Mutating a minibinder against a CENP-V/GFA domain protein

The target was a CENP-V/GFA domain-containing protein from Dothideomycetes.

Target sequence: MNGSCQCGSVKFTTPTTQPIRLYCCHCLHCQKQSTSAFGTSAIFPAFSLPKDAPVGLWVNKKTDSGKAMNCYFCKNCGSRIMHDRGIGTVSVKGGLLDGLDWNDGIHIWTKRAVVPIPQGAVTHEGQPPSNENKKPLHQANY

Starting binder: QNINYTEEDKAILAEVEKKVALLRKLKKKNIEETADFMIALAKEYPDHKYVIMYLAAVFLFMFAEDEDSPAYKKAEKLFDLINQ

Predicted complex (target, then binder):
Amino acid sequence: MNGSCQCGSVKFTTPTTQPIRLYCCHCLHCQKQSTSAFGTSAIFPAFSLPKDAPVGLWVNKKTDSGKAMNCYFCKNCGSRIMHDRGIGTVSVKGGLLDGLDWNDGIHIWTKRAVVPIPQGAVTHEGQPPSNENKKPLHQANY
Amino acid sequence: QNINYTEEDKAILAEVEKKVALLRKLKKKNIEETADFMIALAKEYPDHKYVIMYLAAVFLFMFAEDEDSPAYKKAEKLFDLINQ
């Protein structure tokens, strides 16, 4: 799946043609991060952005899991591109990807939603059940 | 991190992804059969770390319930394959 930042300075291709999961997160942090009604996360197997691209890094150390989250962004336009917790997957910001099926979006933190949730979507009022921060996968050296 | 996929890696992952897509349609009906299929598929690619990593991630996200579920216990076996 092809993607780019807003200005096109960072271009990338995901290792698989479809995400493992697509999340639409309505929590306050995702609203602030996205500057929108909700944030979007397409989960892929971990991969690197191009070495020669103008990629910046912000390390968020104040996560609920206690693990640092690497937040990559375009240095030219500020687009947040992907988040990486070193667990073998990355969260690509869904708006940067070409050809996502948004009907596959799992809506989480819907109790904070400020817009209607699509009819028939899988929903969670809070965070989804998740043990990924406790799994050996996050210990893998990728 | 320097995780770079070769064209061969991408081609193999695309084939595996097609098999997983069929499984995603069926997972709602039989969690244990889904886990057995995923383990068997991982064993078809025992030396391909990116296939095993992908399957482990799919497994965890499909069965992101609690740690005591049979699906999570089977996911631990996939992680053993990653560490070989």
């Amino acid at each position: 799946m092809n993607g780019s930042c807003q200005c096109g300075s960072v271009k990338f291709t995901t290792p698989t043609t479809q995400p493992i999961r697509l999340y639409c997160c309505h929590c306050l942090h995702c609203q602030k991060q996205s500057t929108s009604a909700f944030g979007t996360s397409a989960i892929f197997p971990a991969f690197s952005l191009p070495k020669d691209a103008p990629v910046g890094l912000w390390v968020n150390k104040k996560t609920d899991s206690g693990k640092a989250m690497n937040c990559y962004f375009c240095k030219n336009c500020g687009s947040r591109i992907m988040h990486d917790r070193g667990i073998g997957t990355v969260s690509v910001k869904g708006g940067l990807l070409d050809g996502l099926d948004w009907n596959d979006g799992i809506h989480i933190w819907t109790k904070r939603a400020v817009v209607p949730i699509p009819q028939g979507a899988v929903t969670h009022e809070g965070q989804p059940p998740s043990n990924e921060n406790k799994k050996p996968l996050h210990q893998a050296n990728y | 991190q320097n995780i770079n996929y070769t064209e061969e890696d991408k081609a193999i992952l695309a084939e595996v992804e097609k098999k997983v897509a069929l499984l995603r349609k069926l997972k709602k009906k039989n969690i244990e059969e889904t886990a057995d299929f995923m383990i068997a598929l991982a064993k078809e690619y025992p030396d391909h770390k990116y296939v095993i990593m992908y399957l482990a991630a799919v497994f965890l996200f499909m069965f992101a319930e609690d740690e005591d579920s049979p699906a999570y216990k089977k996911a631990e076996k996939l992680f053993d394959l990653i560490n070989q």

All structures and binding outcomes here were computed, not measured.

Once trial 1 made the binder mutations Y5->M, E17->D, F61->A and Y72->R, the predicted grip was far looser than that of the starting design, which remained the baseline. No reliable pose emerged. Binder F61 had rested against target I20, R21, Y23, I43 and E132, a patch alanine could hardly cover, though any of the four mutations could have contributed.

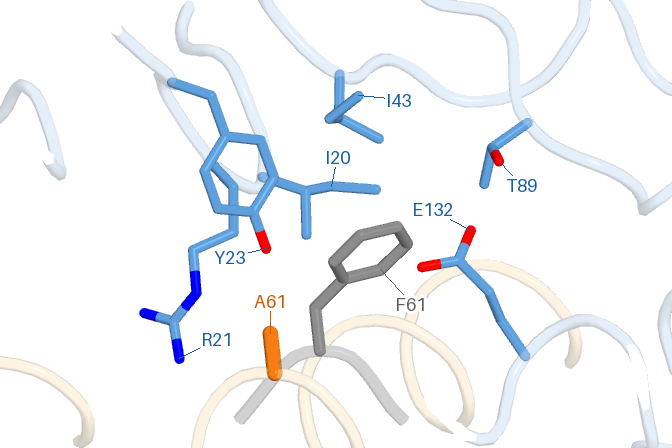
F61->A laid onto the earlier pose, with the old side chain gray, the new one orange, and target residues including I20, R21 and I43 blue. Here and below, any dashes link polar atoms that lie close in one sampled model; some don't hold up in repeat predictions, and the text doesn't count them.

Trial 2's variant, with N4->S, K10->Y and F61->M, was predicted to bind far worse. The new Y10 reached target T13 and P15, but the binder shifted, and M61 lay against target L137, away from the patch phenylalanine had covered. Leaving that patch may have outweighed the gains.

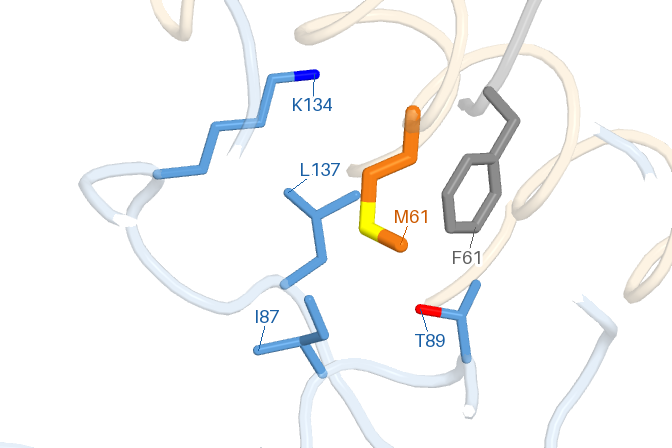
F61->M with target I87, T89, K134 and L137, the old binder laid onto the new pose.

With I3->Y, A11->K and L78->F, trial 3 engaged the modelled target less strongly than the baseline. In the binder's opening loop, I3 had touched target A46 and F47 and hydrogen-bonded through its backbone to target S48. In a shifted pose, Y3 lost these contacts and leaned on target N141 and Y142. Neither K11 nor F78 made lasting contact.

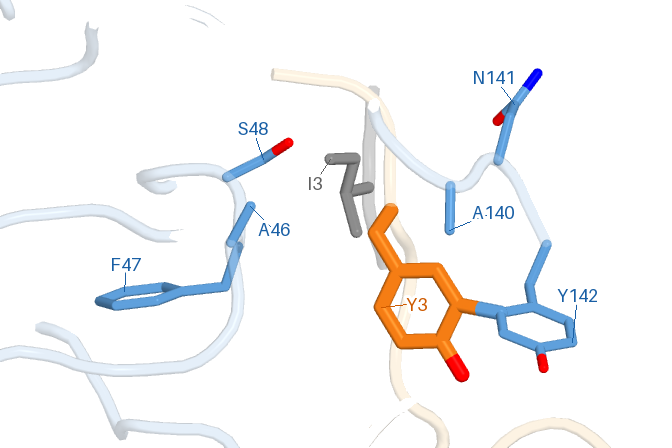
I3->Y with target A46, F47, S48, N141 and Y142.

Swapping in R24->I, A57->W, F61->R and M62->F for trial 4 gave a far weaker predicted binder. On helix 3, W57 met target I20, T89 and L137, and R61 formed a salt bridge with target E132. However, position 61 lost target Y23 and I43, and I24 lost the hydrogen bond to the backbone of target I20. Charge and extra bulk may have suited this largely hydrophobic patch poorly.

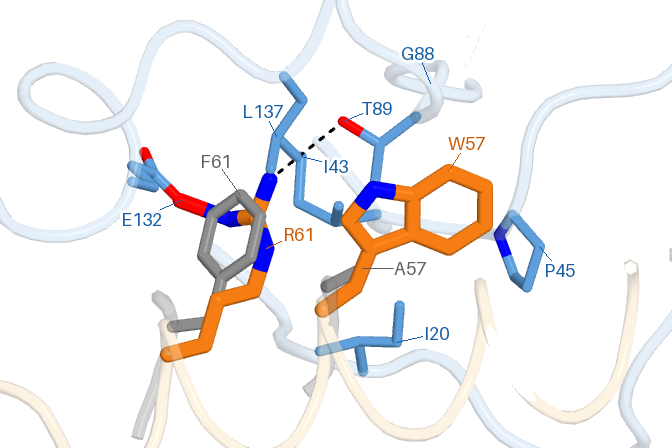
F61->R and A57->W with target I20, I43, T89, E132 and L137.

For Y5->L, M53->L and A57->S in trial 5, predicted binding went sharply downward. The pose moved, and L5 kept target P15 but lost target F47 and the hydrogen bond to the backbone of target A46. Leucine has neither tyrosine's ring nor its hydroxyl, which plausibly mattered.

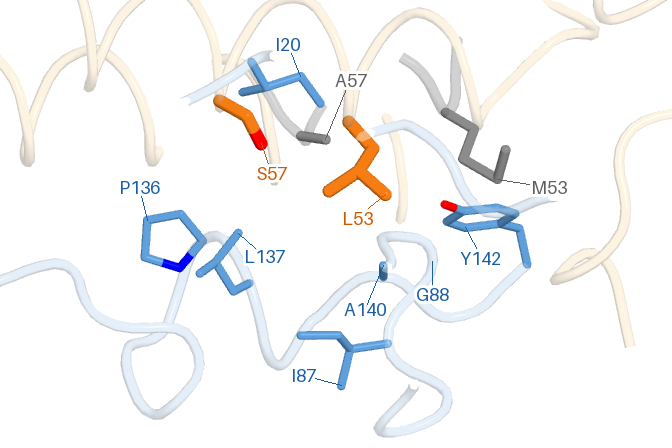
M53->L and A57->S with target I20, G88, L137 and Y142.

Once E17->A, Y54->R, L60->M and A64->M were made in trial 6, the binder was expected to hold far more loosely, and it could not be placed with confidence. Alanine could not replace E17's hydrogen bonds to target T17 and Q18, and arginine put a charge where Y54 had nestled against target T16, I20 and P45.

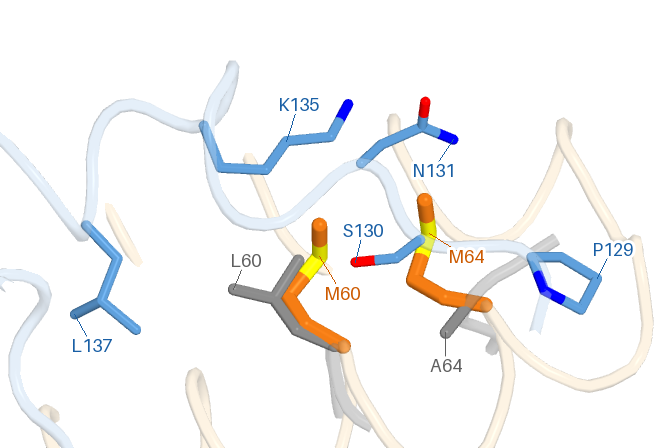
A64->M and L60->M laid onto the earlier pose, with target P129, S130 and L137.

Trial 7's variant, carrying M53->K, F61->M, E65->D and L81->K, was predicted to bind about as well as the baseline. The binder shifted, taking M61 to target I87. Binder N2 picked up target A46 and F47 as I3 let them go, perhaps offsetting the loss. The starting design stayed the baseline.

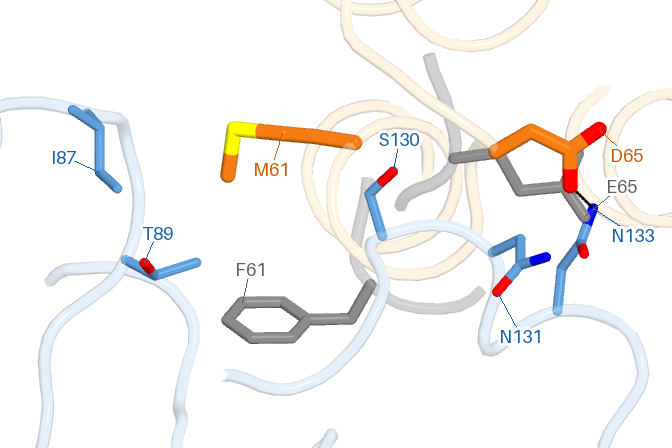
F61->M and E65->D with target I87, T89 and N131, the old binder laid onto the new pose.

With I3->Y, K10->Y, A56->R and F61->M, trial 8 engaged the target more strongly in the prediction, and all four mutations entered the baseline. Y3 lay against target A46 and F47, and Y10 covered target P15, which lysine had only grazed. Aromatic rings often sit well on proline. M61 held target I20, R21 and I43, while R56 just brushed target I87. Three of these mutations had appeared in discarded variants, so their value apparently depended on the accompanying changes and the pose.

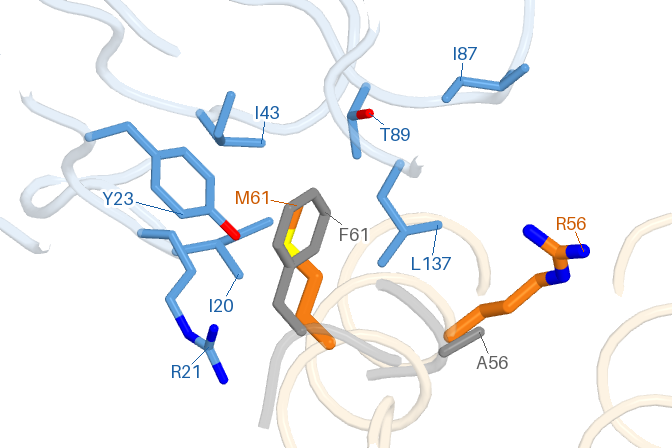
F61->M and A56->R with target I20, R21, I43 and I87.

Swapping in N2->K, I31->L and R56->D in trial 9 left a binder predicted to be far weaker than the new baseline. K2 formed a salt bridge with target D84, but in a different pose altogether. The charge reversal at position 56 may have contributed, although its faint contacts before and after did not settle the cause.

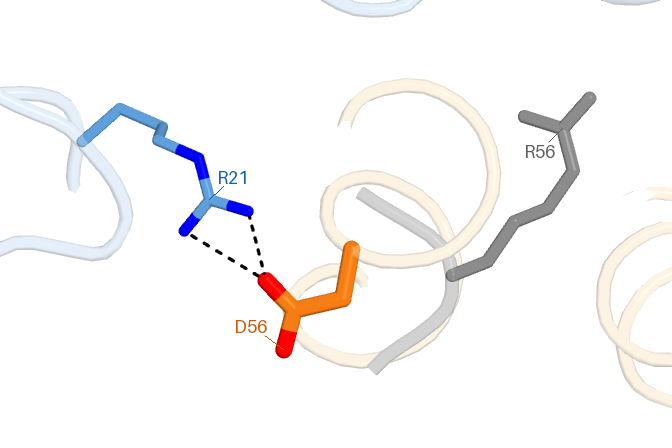
R56->D with target R21, the old binder laid onto the new pose.

Trial 10 combined Y5->V, Y54->S, A57->S and E67->D, and predicted binding fell steeply. There was no dependable pose to inspect. Two tyrosines had given way to small side chains, probably stripping cover from target P15 and F47 at one site and target I20 and P45 at the other.

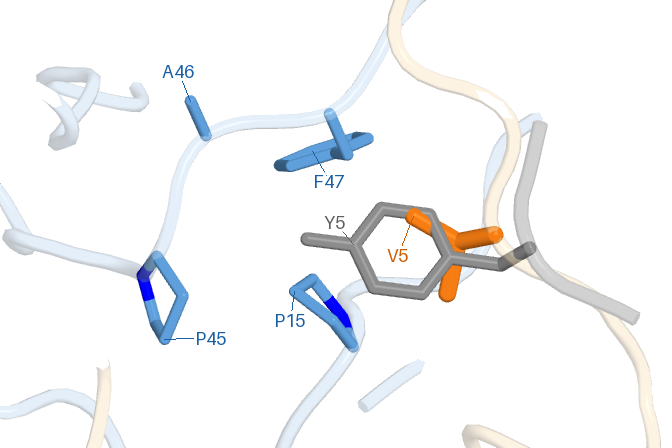
Y5->V with target P15, P45, A46 and F47.

Once trial 11 introduced Y3->L, E17->L, Y54->T and E67->Q, the computed grip was far looser. The binder sat differently, with L3 at target G86 and L17 at target P45, which T54 only skimmed. A leucine side chain cannot hydrogen-bond, so losing E17's ties to target T17 and Q18 may have helped dislodge it.

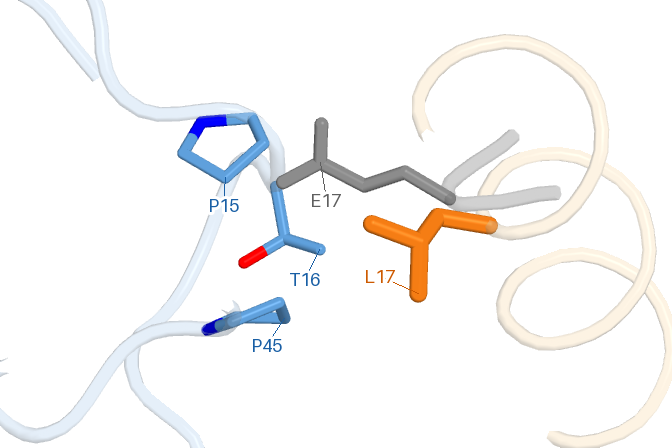
E17->L with target P15, T16 and P45, the old binder laid onto the new pose.

The Y5->E, L13->V, R24->W and A64->H variant of trial 12 was predicted to bind far worse. E5 gained hydrogen bonds to target S48 but lost target P15, which the shorter V13 scarcely reached. W24 gave up arginine's bonds to the target backbone at P19 and I20. The new polar contacts seemingly could not repay those losses.

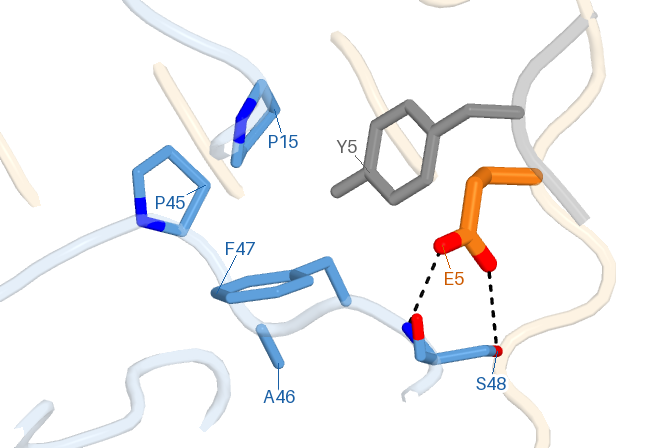
Y5->E with target P15, A46, F47 and S48.

Carrying Y5->N, E17->R and A64->L, trial 13 engaged the modelled target far less strongly, with no trustworthy pose. Asparagine lacks Y5's broad packing surface, and arginine donates hydrogen bonds where E17 had accepted them, a likely mismatch with the target backbone.

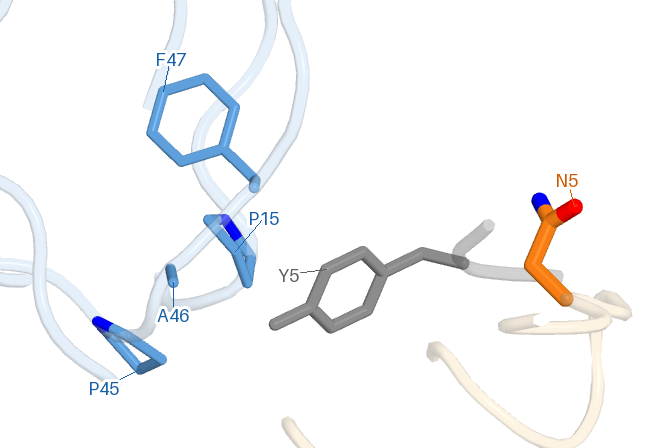
Y5->N laid onto the earlier pose, with target P15, A46 and F47.

Swapping in L13->A, E17->R and E67->K for trial 14 produced a far weaker predicted binder, again with uncertain placement. Besides reversing the charge at position 17, it trimmed a side chain that had touched target P15 and put a lysine where E67 had met target K134, possibly causing repulsion.

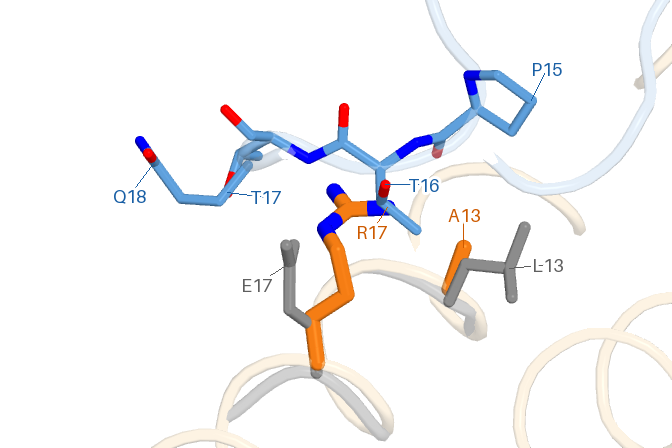
E17->R and L13->A laid onto the earlier pose, with target P15, T16, T17 and Q18.

With T6->S, A75->L and L78->F in trial 15, predicted binding moved upward, and all three joined the baseline. None of these positions had sustained target contact before or after. Elsewhere, binder E76 and D80 gained salt bridges to target K135, and A64 gained a backbone hydrogen bond to target N131, while R24 lost some contact with target P19 and I20. The larger L75 and F78 may have resettled helix 4, which carries both acids, but no mutation was tested alone.

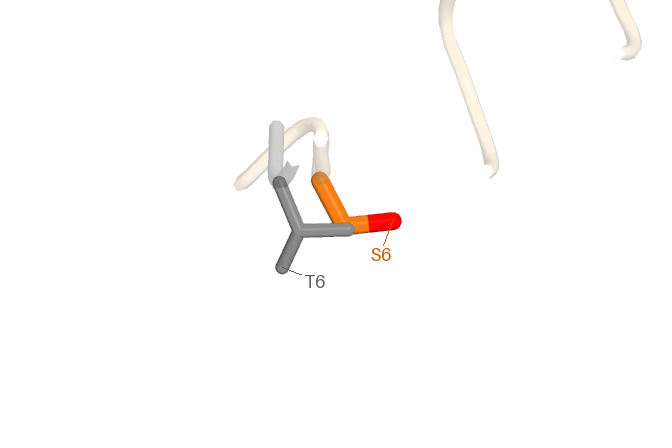
T6->S, with no target residue near enough to draw.

Once Y3->R, E17->Q, E65->P and D80->E were made in trial 16, the expected grip was far looser, and the baseline stood. R3 lost the hold on target A46, F47 and S48, and both salt bridges to target K135 disappeared. Q17 kept its hydrogen bonds to target T17 and Q18, so the damage may have come mainly from elsewhere.

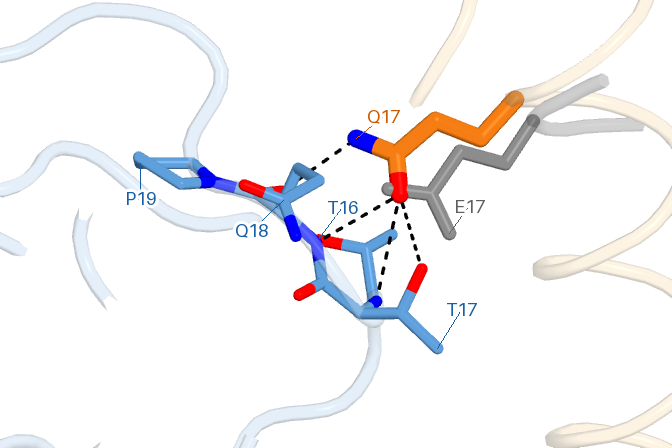
E17->Q with target T16, T17, Q18 and P19.

The best design came from trial 15 and was predicted to bind far better than the start, with a confidently modelled interface. It carried I3->Y, T6->S, K10->Y, A56->R, F61->M, A75->L and L78->F.

Final binder: QNYNYSEEDYAILAEVEKKVALLRKLKKKNIEETADFMIALAKEYPDHKYVIMYLRAVFLMMFAEDEDSPAYKKLEKFFDLINQ

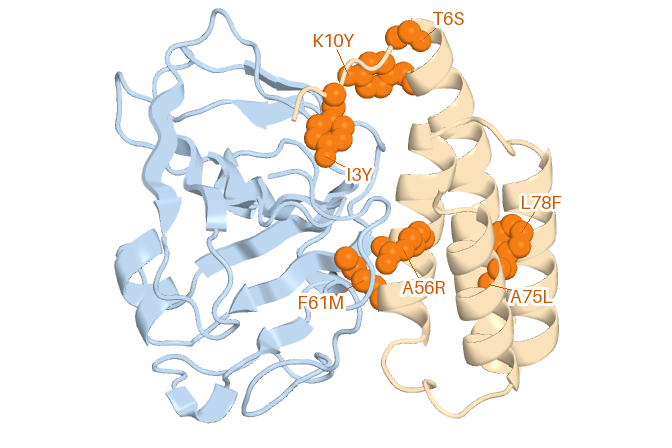
The final complex, with the target pale blue, the binder pale orange, and side chains that differ from the start as orange spheres.

Against this target, the predictions favored aromatic and hydrophobic side chains around target P15, A46 and F47, supplied by binder Y3, Y5, Y10 and L13. Along the target backbone from T17 to I20, they favored a hydrogen-bond acceptor at binder position 17 and a donor at 24. The target's I20, I43 and P45 patch suited uncharged packing from binder Y54, V58 and a methionine or phenylalanine at 61. Binder acids E67, E76 and D80 paired with target K134 and K135, while binder R56 lay along target K135 and L137.

The predictions disfavored every variant that replaced binder Y5, L13, E17, R24, Y54 or A57, along with those putting alanine or arginine at 61. Because mutations always came in groups, these are cautions rather than proof about single residues. The favored designs kept that core intact and added contacts around it.